# Mutating a minibinder against an isochorismatase

The target was an isochorismatase from Actinomycetota.

Target sequence: MALPEIAPYPMPGADEIPPPRVGWRPDPRRAVLLVHDMQNYFLDAFAGDPIPTLIANIDALRRAARAAGVPVVYTAQPGGQTPDQRGLQLDFWGAGVGAAAREPAIVDALAPQDGDILLTKWRYSAFLRTDLADLLLPRGRDQLIVTGVYAHIGCQATAVEAFMRDVQPFFVADALADFSAADHRAAVSFAARRCAVVTATAPLVRALAAVPAR

Starting binder sequence: SEAVDAFFEEHGEMYFEPVKSGMSVESAIEVLEALGEQELSPEELRELLERFRRKLRENGFKA

Backbone model:
């Protein structure tokens, strides 16, 4: 029993977004969109809400990102990891994503398209043991738009590491999901207070469109 | 119009199931408006949003 069964809960609304502590603004010339671990294994833990909303909002963001020239980067954990590959996550979470083809696959509605980048995900932070950092500062991009699951674990760890690497994280409250409403709200609150600008799908779509693509 | 038809099929239908599953109508409209502003004239955008609201009302939602 690696993952909990996740009871339905409502996606946080616009009225639940904490005010920003900093004046960072998304810029399509600086941003990378991260679609974090939107794999069937992780989504199948949910009994319903907020997953339909999560998928629709990420799809809206990736369409806006592509139109604005923002790279779309996926992470996905491999199935059938060995104990060495799994590390301490084996003790805490068990075997993880199974070898069967469905479990490691990104949900069909969000399948990567030509030009998208797929990174193999190994640890909580999407930076660790991946090329994510190479897609950012060396390419003149110092903003990371964080979406996907789970908000208080991999998404939060990635936002904190982005911050520590001088990459501005944008934590998209209605394009994240977690084990519960409480965990989701806690992750959003932490991000806003410590490392990120918390925003939402609609204003982010508008912000990416406000600057002409190159 | 043809532009509105194409956009509604691609994006409007995308948000119908989320609203059925509990997404607020206002939140869905806000995202659709943000997307449509990039491709549609103001008049086409108004037509799109009214069509989305009408489809929701036809299926029993307050919209």
């Amino acid at each position: 029993m690696a993952l909990p069964e996740i009871a339905p809960y409502p996606m946080p609304g616009a009225d639940e977004i904490p005010p920003p502590r900093v004046g960072w603004r998304p810029d399509p010339r600086r941003a990378v969109l991260l679609v974090h671990d939107m794999q069937n294994y992780f989504l199948d833990a949910f009994a319903g809400d907020p997953i339909p909303t999560l998928i629709a909002n990420i799809d809206a963001l990736r369409r806006a990102a592509r139109a604005a020239g923002v790279p779309v980067v996926y992470t996905a954990q491999p199935g059938g990891q060995t104990p060495d590959q799994r590390g301490l996550q084996l003790d805490f979470w068990g075997a993880g994503v199974g070898a069967a083809a469905r479990e490691p696959a990104i949900v069909d509605a969000l399948a990567p398209q030509d030009g998208d980048i797929l990174l193999t995900k190994w640890r909580y932070s999407a930076f660790l043991r991946t090329d994510l950092a190479d897609l950012l500062l060396p390419r003149g991009r110092d903003q990371l738009i964080v979406t996907g699951v789970y908000a208080h674990i991999g998404c939060q760890a990635t936002a904190v590491e982005a911050f520590m690497r001088d990459v501005q994280p944008f934590f998209v409250a209605d394009a994240l999901a977690d084990f519960s409403a409480a965990d989701h709200r806690a992750a959003v609150s932490f991000a806003a207070r410590r490392c990120a600008v918390v925003t939402a799908t609609a204003p982010l779509v508008r912000a990416l469109a406000a600057v002409p693509a190159r | 119009s043809e532009a509105v038809d194409a956009f509604f099929e691609e994006h409007g239908e995308m948000y119908f199931e989320p609203v059925k599953s509990g997404m607020s109508v206002e939140s869905a409209i806000e995202v659709l408006e943000a997307l449509g502003e990039q491709e549609l004239s103001p008049e086409e955008l108004r037509e799109l949003l009214e069509r989305f609201r009408r489809k929701l009302r036809e299926n029993g939602f307050k919209a």

All structures and binding outcomes described here were computed rather than measured.

## 1. E10K+E37I

Per the model, E10K+E37I probably lowered affinity relative to the starting design. The binder's Glu10, in helix 1, and Glu37, in helix 2, had formed salt bridges with target Arg63 and Arg206, respectively. Lys10 put a positive charge beside Arg63, Ile37 made no steady contact, and binder Glu33 also lost its bridge to Arg206. Poorer charge pairing plausibly explained the loss, and the starting design remained the running best.

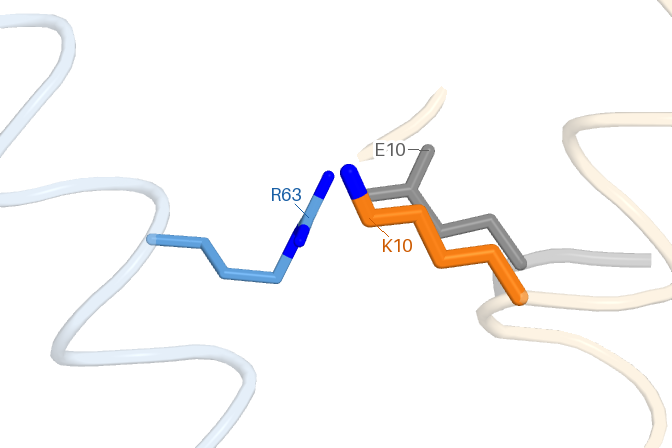
E10K near target Arg63, with the old side chain gray, the new one orange and the target blue. Here and below, any dashes link polar atoms that lie close in one sampled model; some don't hold up in repeat predictions, and the text doesn't count them.

## 2. A34K+Q38S

The A34K+Q38S variant was predicted to bind far less avidly than the running best. In binder helix 2, Ala34 had nestled against target Ala202, Val205 and Arg206, and Gln38 against target Ala209. The variant had no reliable bound structure. A long, positive lysine may have fitted poorly beside Arg206, though the shorter serine could also have contributed.

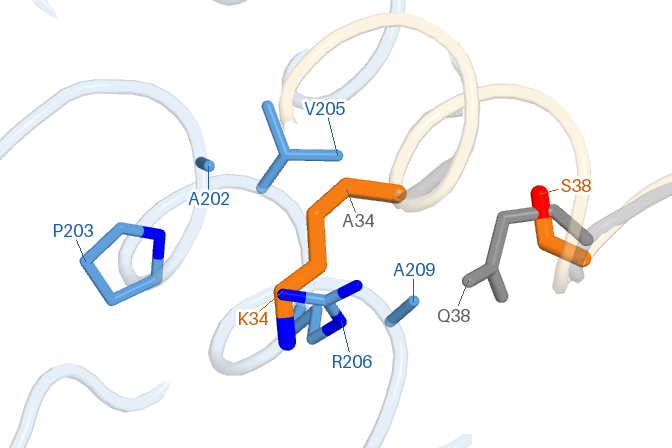
A34K+Q38S overlaid on the earlier pose, with target Ala202, Val205, Arg206 and Ala209.

## 3. P18A

For P18A, the computed verdict was an improved binder. Binder Pro18 had rested against target Pro52 and Thr53, whereas Ala18 only grazed these and Ala56. Nearby, binder Tyr15 gained a hydrogen bond to the backbone of target Asn57. Proline interrupts a helix's backbone hydrogen bonding, so alanine may have let helix 1 settle into a better shape. P18A was carried forward.

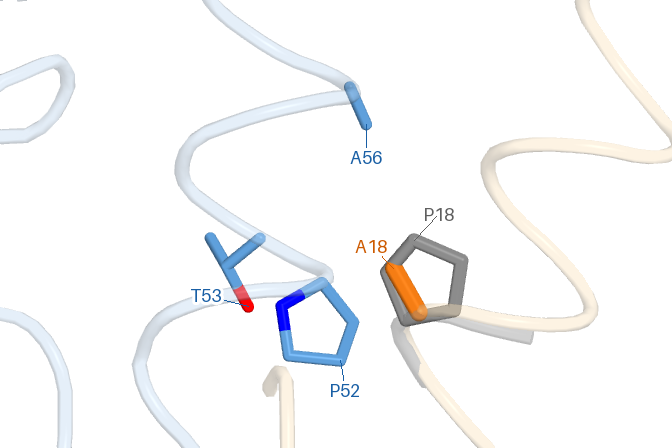
P18A with target Pro52, Thr53 and Ala56.

## 4. Y15T+S21P

The predicted outcome of Y15T+S21P was a large loss of affinity. Binder Tyr15 had packed against target Ala56 and hydrogen-bonded to both Ala56 and Asn57, while binder Ser21 lay against target Pro52. The variant could not be placed with confidence. Threonine probably lacked tyrosine's reach, and proline may have distorted helix 1.

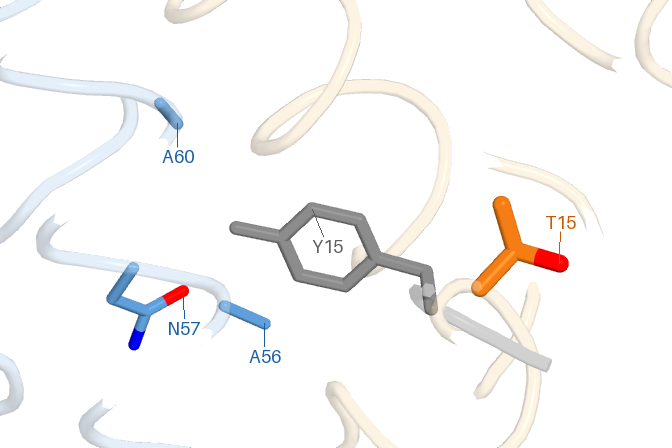
Y15T overlaid on the earlier pose, with target Ala56, Asn57 and Ala60.

## 5. L35Q+Q38R

According to the model, L35Q+Q38R probably lowered affinity sharply. Binder Leu35 had covered target Ala60 and Val205, and binder Gln38 had met target Ala209. No dependable complex emerged. These partners are all nonpolar, so a polar amide and a charged arginine were plausibly poor matches.

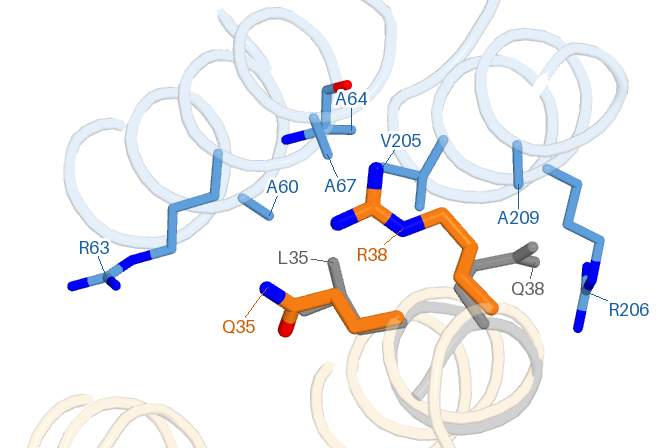
L35Q+Q38R with target Ala60, Ala64, Val205 and Ala209.

## 6. S21A+V31T

The S21A+V31T variant was expected to bind less avidly than the running best. Binder Ala21 kept the contact with target Pro52 and added Asp49, while binder Thr31, like valine, touched target Thr201. The binder's His11 gained a hydrogen bond and its Glu39 a salt bridge to target Arg63, but its Glu10 stopped packing against that arginine and its Leu35 left target Val205. The lost packing and a more polar position 31 may have outweighed the gains.

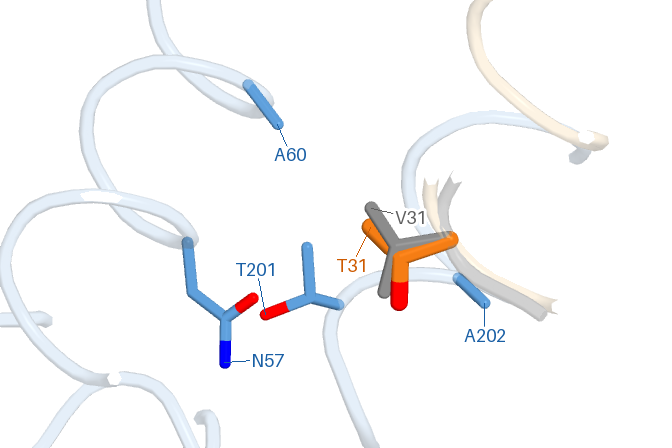
V31T with target Asn57, Ala60, Thr201 and Ala202.

## 7. S21K+A34Q

For S21K+A34Q, the modelled verdict was a severely impaired binder. Small binder residues had occupied both sites, Ser21 against target Pro52 and Ala34 against target Ala202, Val205 and Arg206. The variant's placement was uncertain, but either longer side chain could have held its helix away from the target.

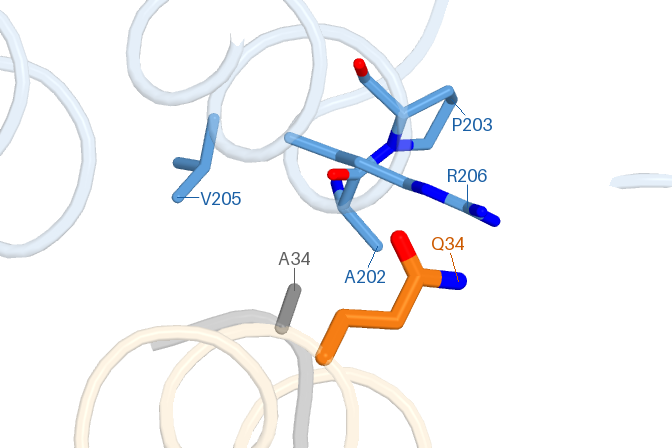
A34Q with target Ala202, Pro203, Val205 and Arg206.

## 8. E30R+A34W

The prediction for E30R+A34W was a steep loss of affinity. The binder's Glu30 and Ala34, a helical turn apart, had both leaned on target Ala202. No trustworthy binding mode was found. Tryptophan was probably too bulky for alanine's place, and arginine may have been repelled by target Arg206.

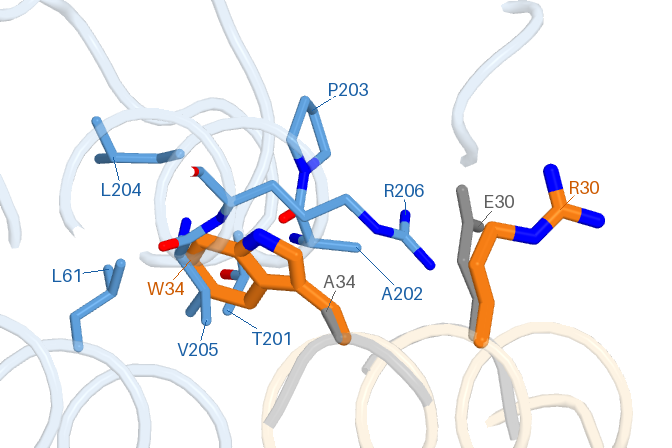
E30R+A34W overlaid on the earlier pose, with target Thr201, Ala202, Val205 and Arg206.

## 9. V31Q+A34W

Per the model, V31Q+A34W probably weakened binding greatly. Binder Val31 had packed against target Thr201, adjoining the patch under binder Ala34, and the new contacts could not be established. Another loss involving Trp34 suggested crowding, although the longer, polar Gln31 may have shared responsibility.

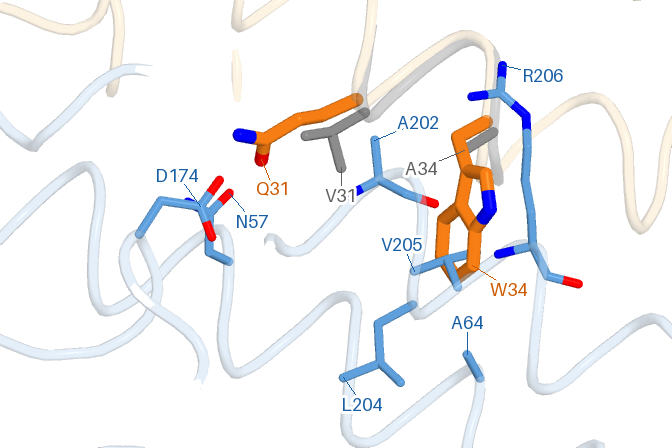
V31Q+A34W overlaid on the earlier pose, with target Asn57, Ala202, Val205 and Arg206.

## 10. M23V+E33Q

The M23V+E33Q variant was predicted to bind much less avidly than the running best. Met23, in the binder loop between helices 1 and 2, had lain against target Thr53, while binder Glu33 only brushed target Arg206. The model gave no convincing complex. Valine may have been too short to reach Thr53, and glutamine removed a negative charge near the arginine.

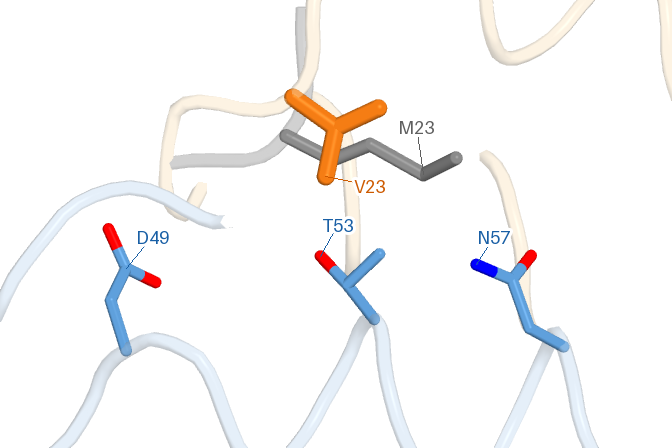
M23V with target Asp49, Thr53 and Asn57.

## 11. M23L+V31F

For M23L+V31F, the computed verdict was a greatly impaired binder. The binder's Met23 and Val31 had touched target Thr53 and Thr201, respectively, but their replacements could not be positioned reliably. Both mutations preserved hydrophobic character, which suggested a problem of shape, from either leucine's branching or phenylalanine's bulk.

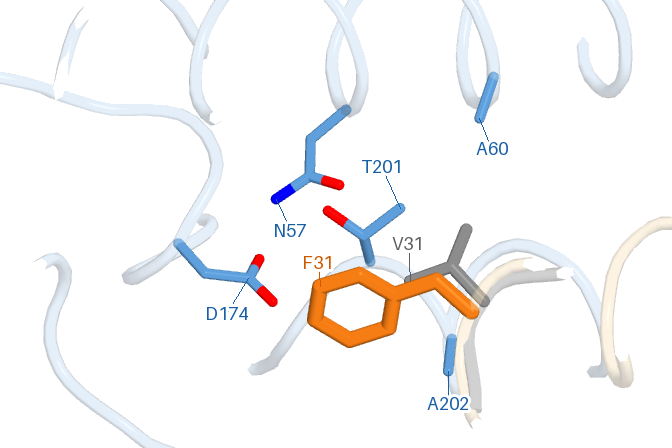
V31F overlaid on the earlier pose, with target Asn57, Ala60, Thr201 and Ala202.

## 12. Y15L+S21L

The expected outcome of Y15L+S21L was a large drop in affinity. No bound arrangement was credible. Leucine's side chain could not reproduce the hydrogen bonds from binder Tyr15 to target Ala56 and Asn57, and a leucine replacing binder Ser21 may have crowded target Pro52.

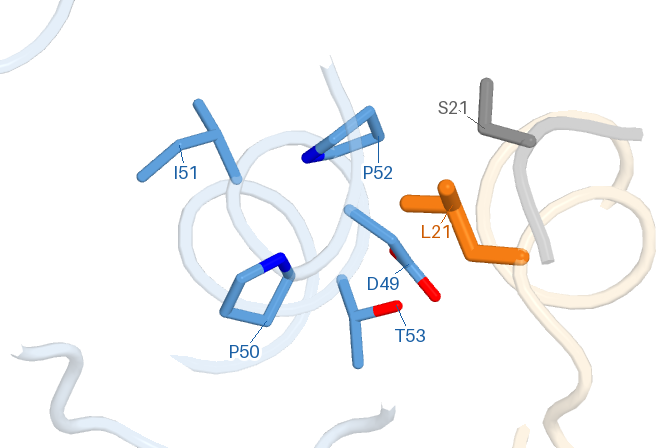
S21L overlaid on the earlier pose, with target Asp49, Pro52 and Thr53.

## 13. E30D+A34S

According to the model, E30D+A34S probably lowered affinity. Binder Asp30 still touched target Ala202 and gained a salt bridge to Arg206, while binder Ser34 kept all of alanine's partners. The contacts alone did not explain the decline. One possibility was the cost of burying serine's hydroxyl against a largely nonpolar patch. The P18A design remained the running best.

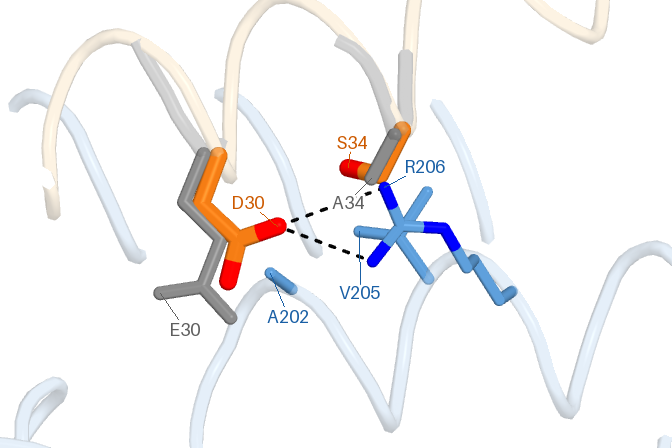
E30D+A34S with target Ala202, Val205 and Arg206.

## 14. M14E+Q38M

The M14E+Q38M variant was predicted to bind more avidly than the running best. Binder Met38 kept glutamine's contact with target Ala209 and also reached Ala64. Binder Glu14 packed against target Ala56 and Asp59 as methionine had, although it and binder Glu10 now put negative charge near Asp59. The binder's Phe7 gained packing against target Arg63 as Glu10 lost it, and its His11 met Asp59.

Better nonpolar packing may have outweighed the repulsion, but neither mutation was tested alone. Both were carried forward.

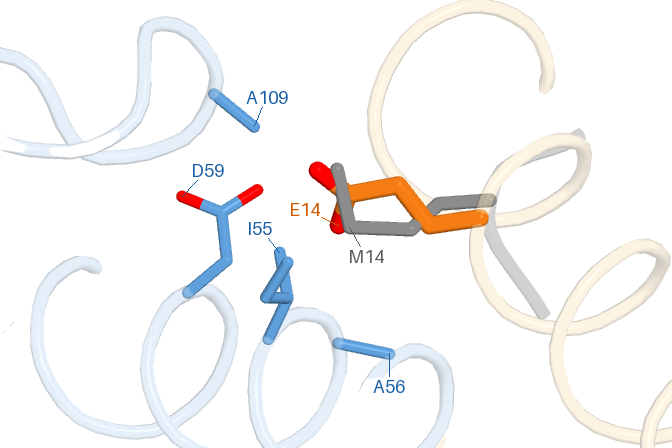
M14E with target Ile55, Ala56, Asp59 and Ala109.

## 15. E10H+E30D

For E10H+E30D, the modelled verdict was an improved binder. Binder His10 gave up glutamate's salt bridge to target Arg63, but replaced the like-charge approach to target Asp59 with a hydrogen bond. Binder Asp30 stayed against target Ala202 and again added a bridge to Arg206. Both mutations were kept.

E30D had now appeared in both a loss and a gain. This cast suspicion on A34S in variant 13, although the backgrounds differed and E10H could have driven the gain here.

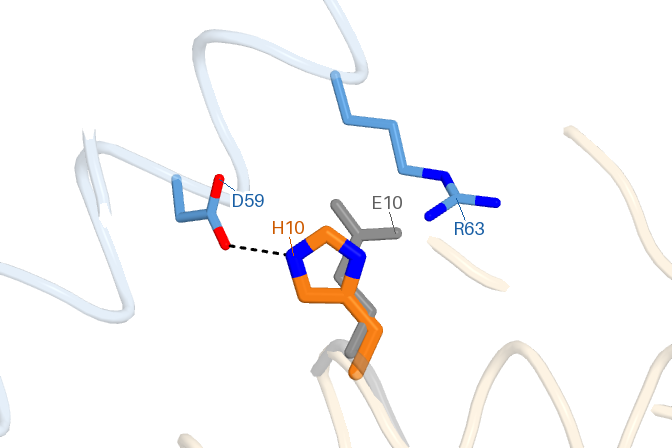
E10H with target Asp59 and Arg63.

## 16. D30F

The predicted outcome of D30F was a large loss of affinity. Binder Asp30 had contacted target Ala202 and paired with Arg206, whereas the variant found no well-defined position on the target. This single mutation isolated the effect of position 30, probably through lost charge pairing, added bulk or both.

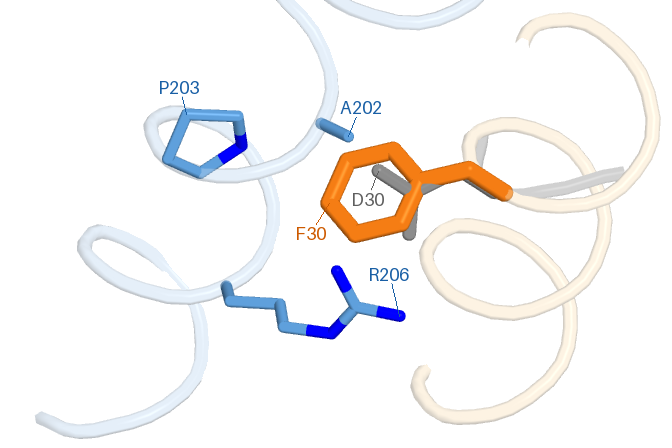
D30F overlaid on the earlier pose, with target Ala202, Pro203 and Arg206.

## 17. E17M+V31M

Per the model, E17M+V31M probably reduced affinity sharply. Binder Glu17 had only skimmed target Pro52, while binder Val31 sat against target Thr201 and Ala202. The new complex was too uncertain to interpret. Crowding at position 31 would fit the earlier glutamine and phenylalanine variants, though an effect of E17M could not be excluded.

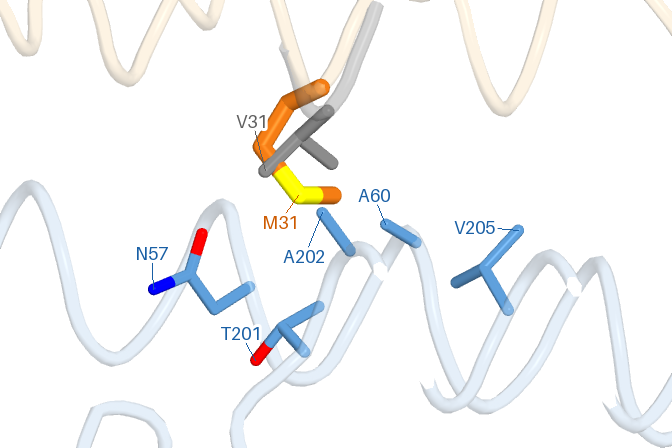
V31M with target Asn57, Ala60, Thr201, Ala202 and Val205.

## The final design

Variant 15 was the best overall. It carried E10H+M14E+P18A+E30D+Q38M and was predicted to bind far better than the starting design, with a confidently modelled interface.

Final sequence: SEAVDAFFEHHGEEYFEAVKSGMSVESAIDVLEALGEMELSPEELRELLERFRRKLRENGFKA

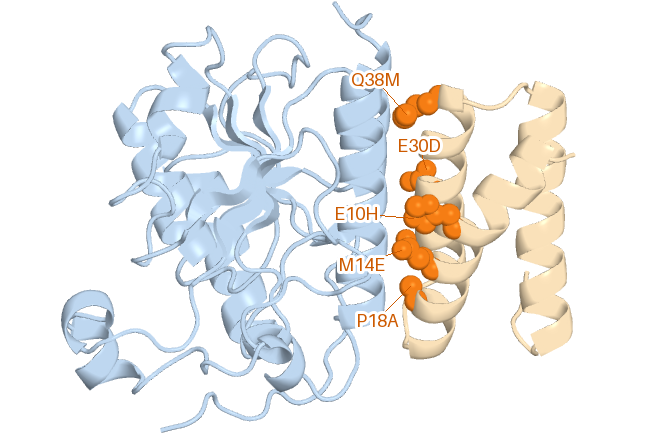
The whole final complex, with the target pale blue, the binder pale orange and side chains that differ from the start as orange spheres.

## What this target wants from a binder

On binder helix 1, the predictions favored hydrogen-bonding side chains: Tyr15 at target Ala56 and Asn57, His10 at target Asp59, and a small Ser21 at target Asp49. Alanine was preferred to proline at binder position 18, the only gain traced to a single mutation. Binder Glu14 was tolerated beside Asp59, and the loop's Met23 supplied packing against target Thr53.

On helix 2, they favored nonpolar side chains of the appropriate size: compact Val31 against target Thr201 and Ala202, tiny Ala34 against target Ala202, Val205 and Arg206, Leu35 against target Ala60, and longer Met38 spanning target Ala64 and Ala209. Acidic binder residues bordered these, with Asp30, Glu33 and Glu37 pairing with target Arg206, and Glu39 with target Arg63.

The predictions disfavored larger residues at binder positions 21, 31 and 34, polar ones at 31, 34 and 35, replacement of Tyr15 or Met23, and removal of the acids facing target Arg206. Apart from D30F, these warnings came from paired mutations, so each was an inference about the individual position.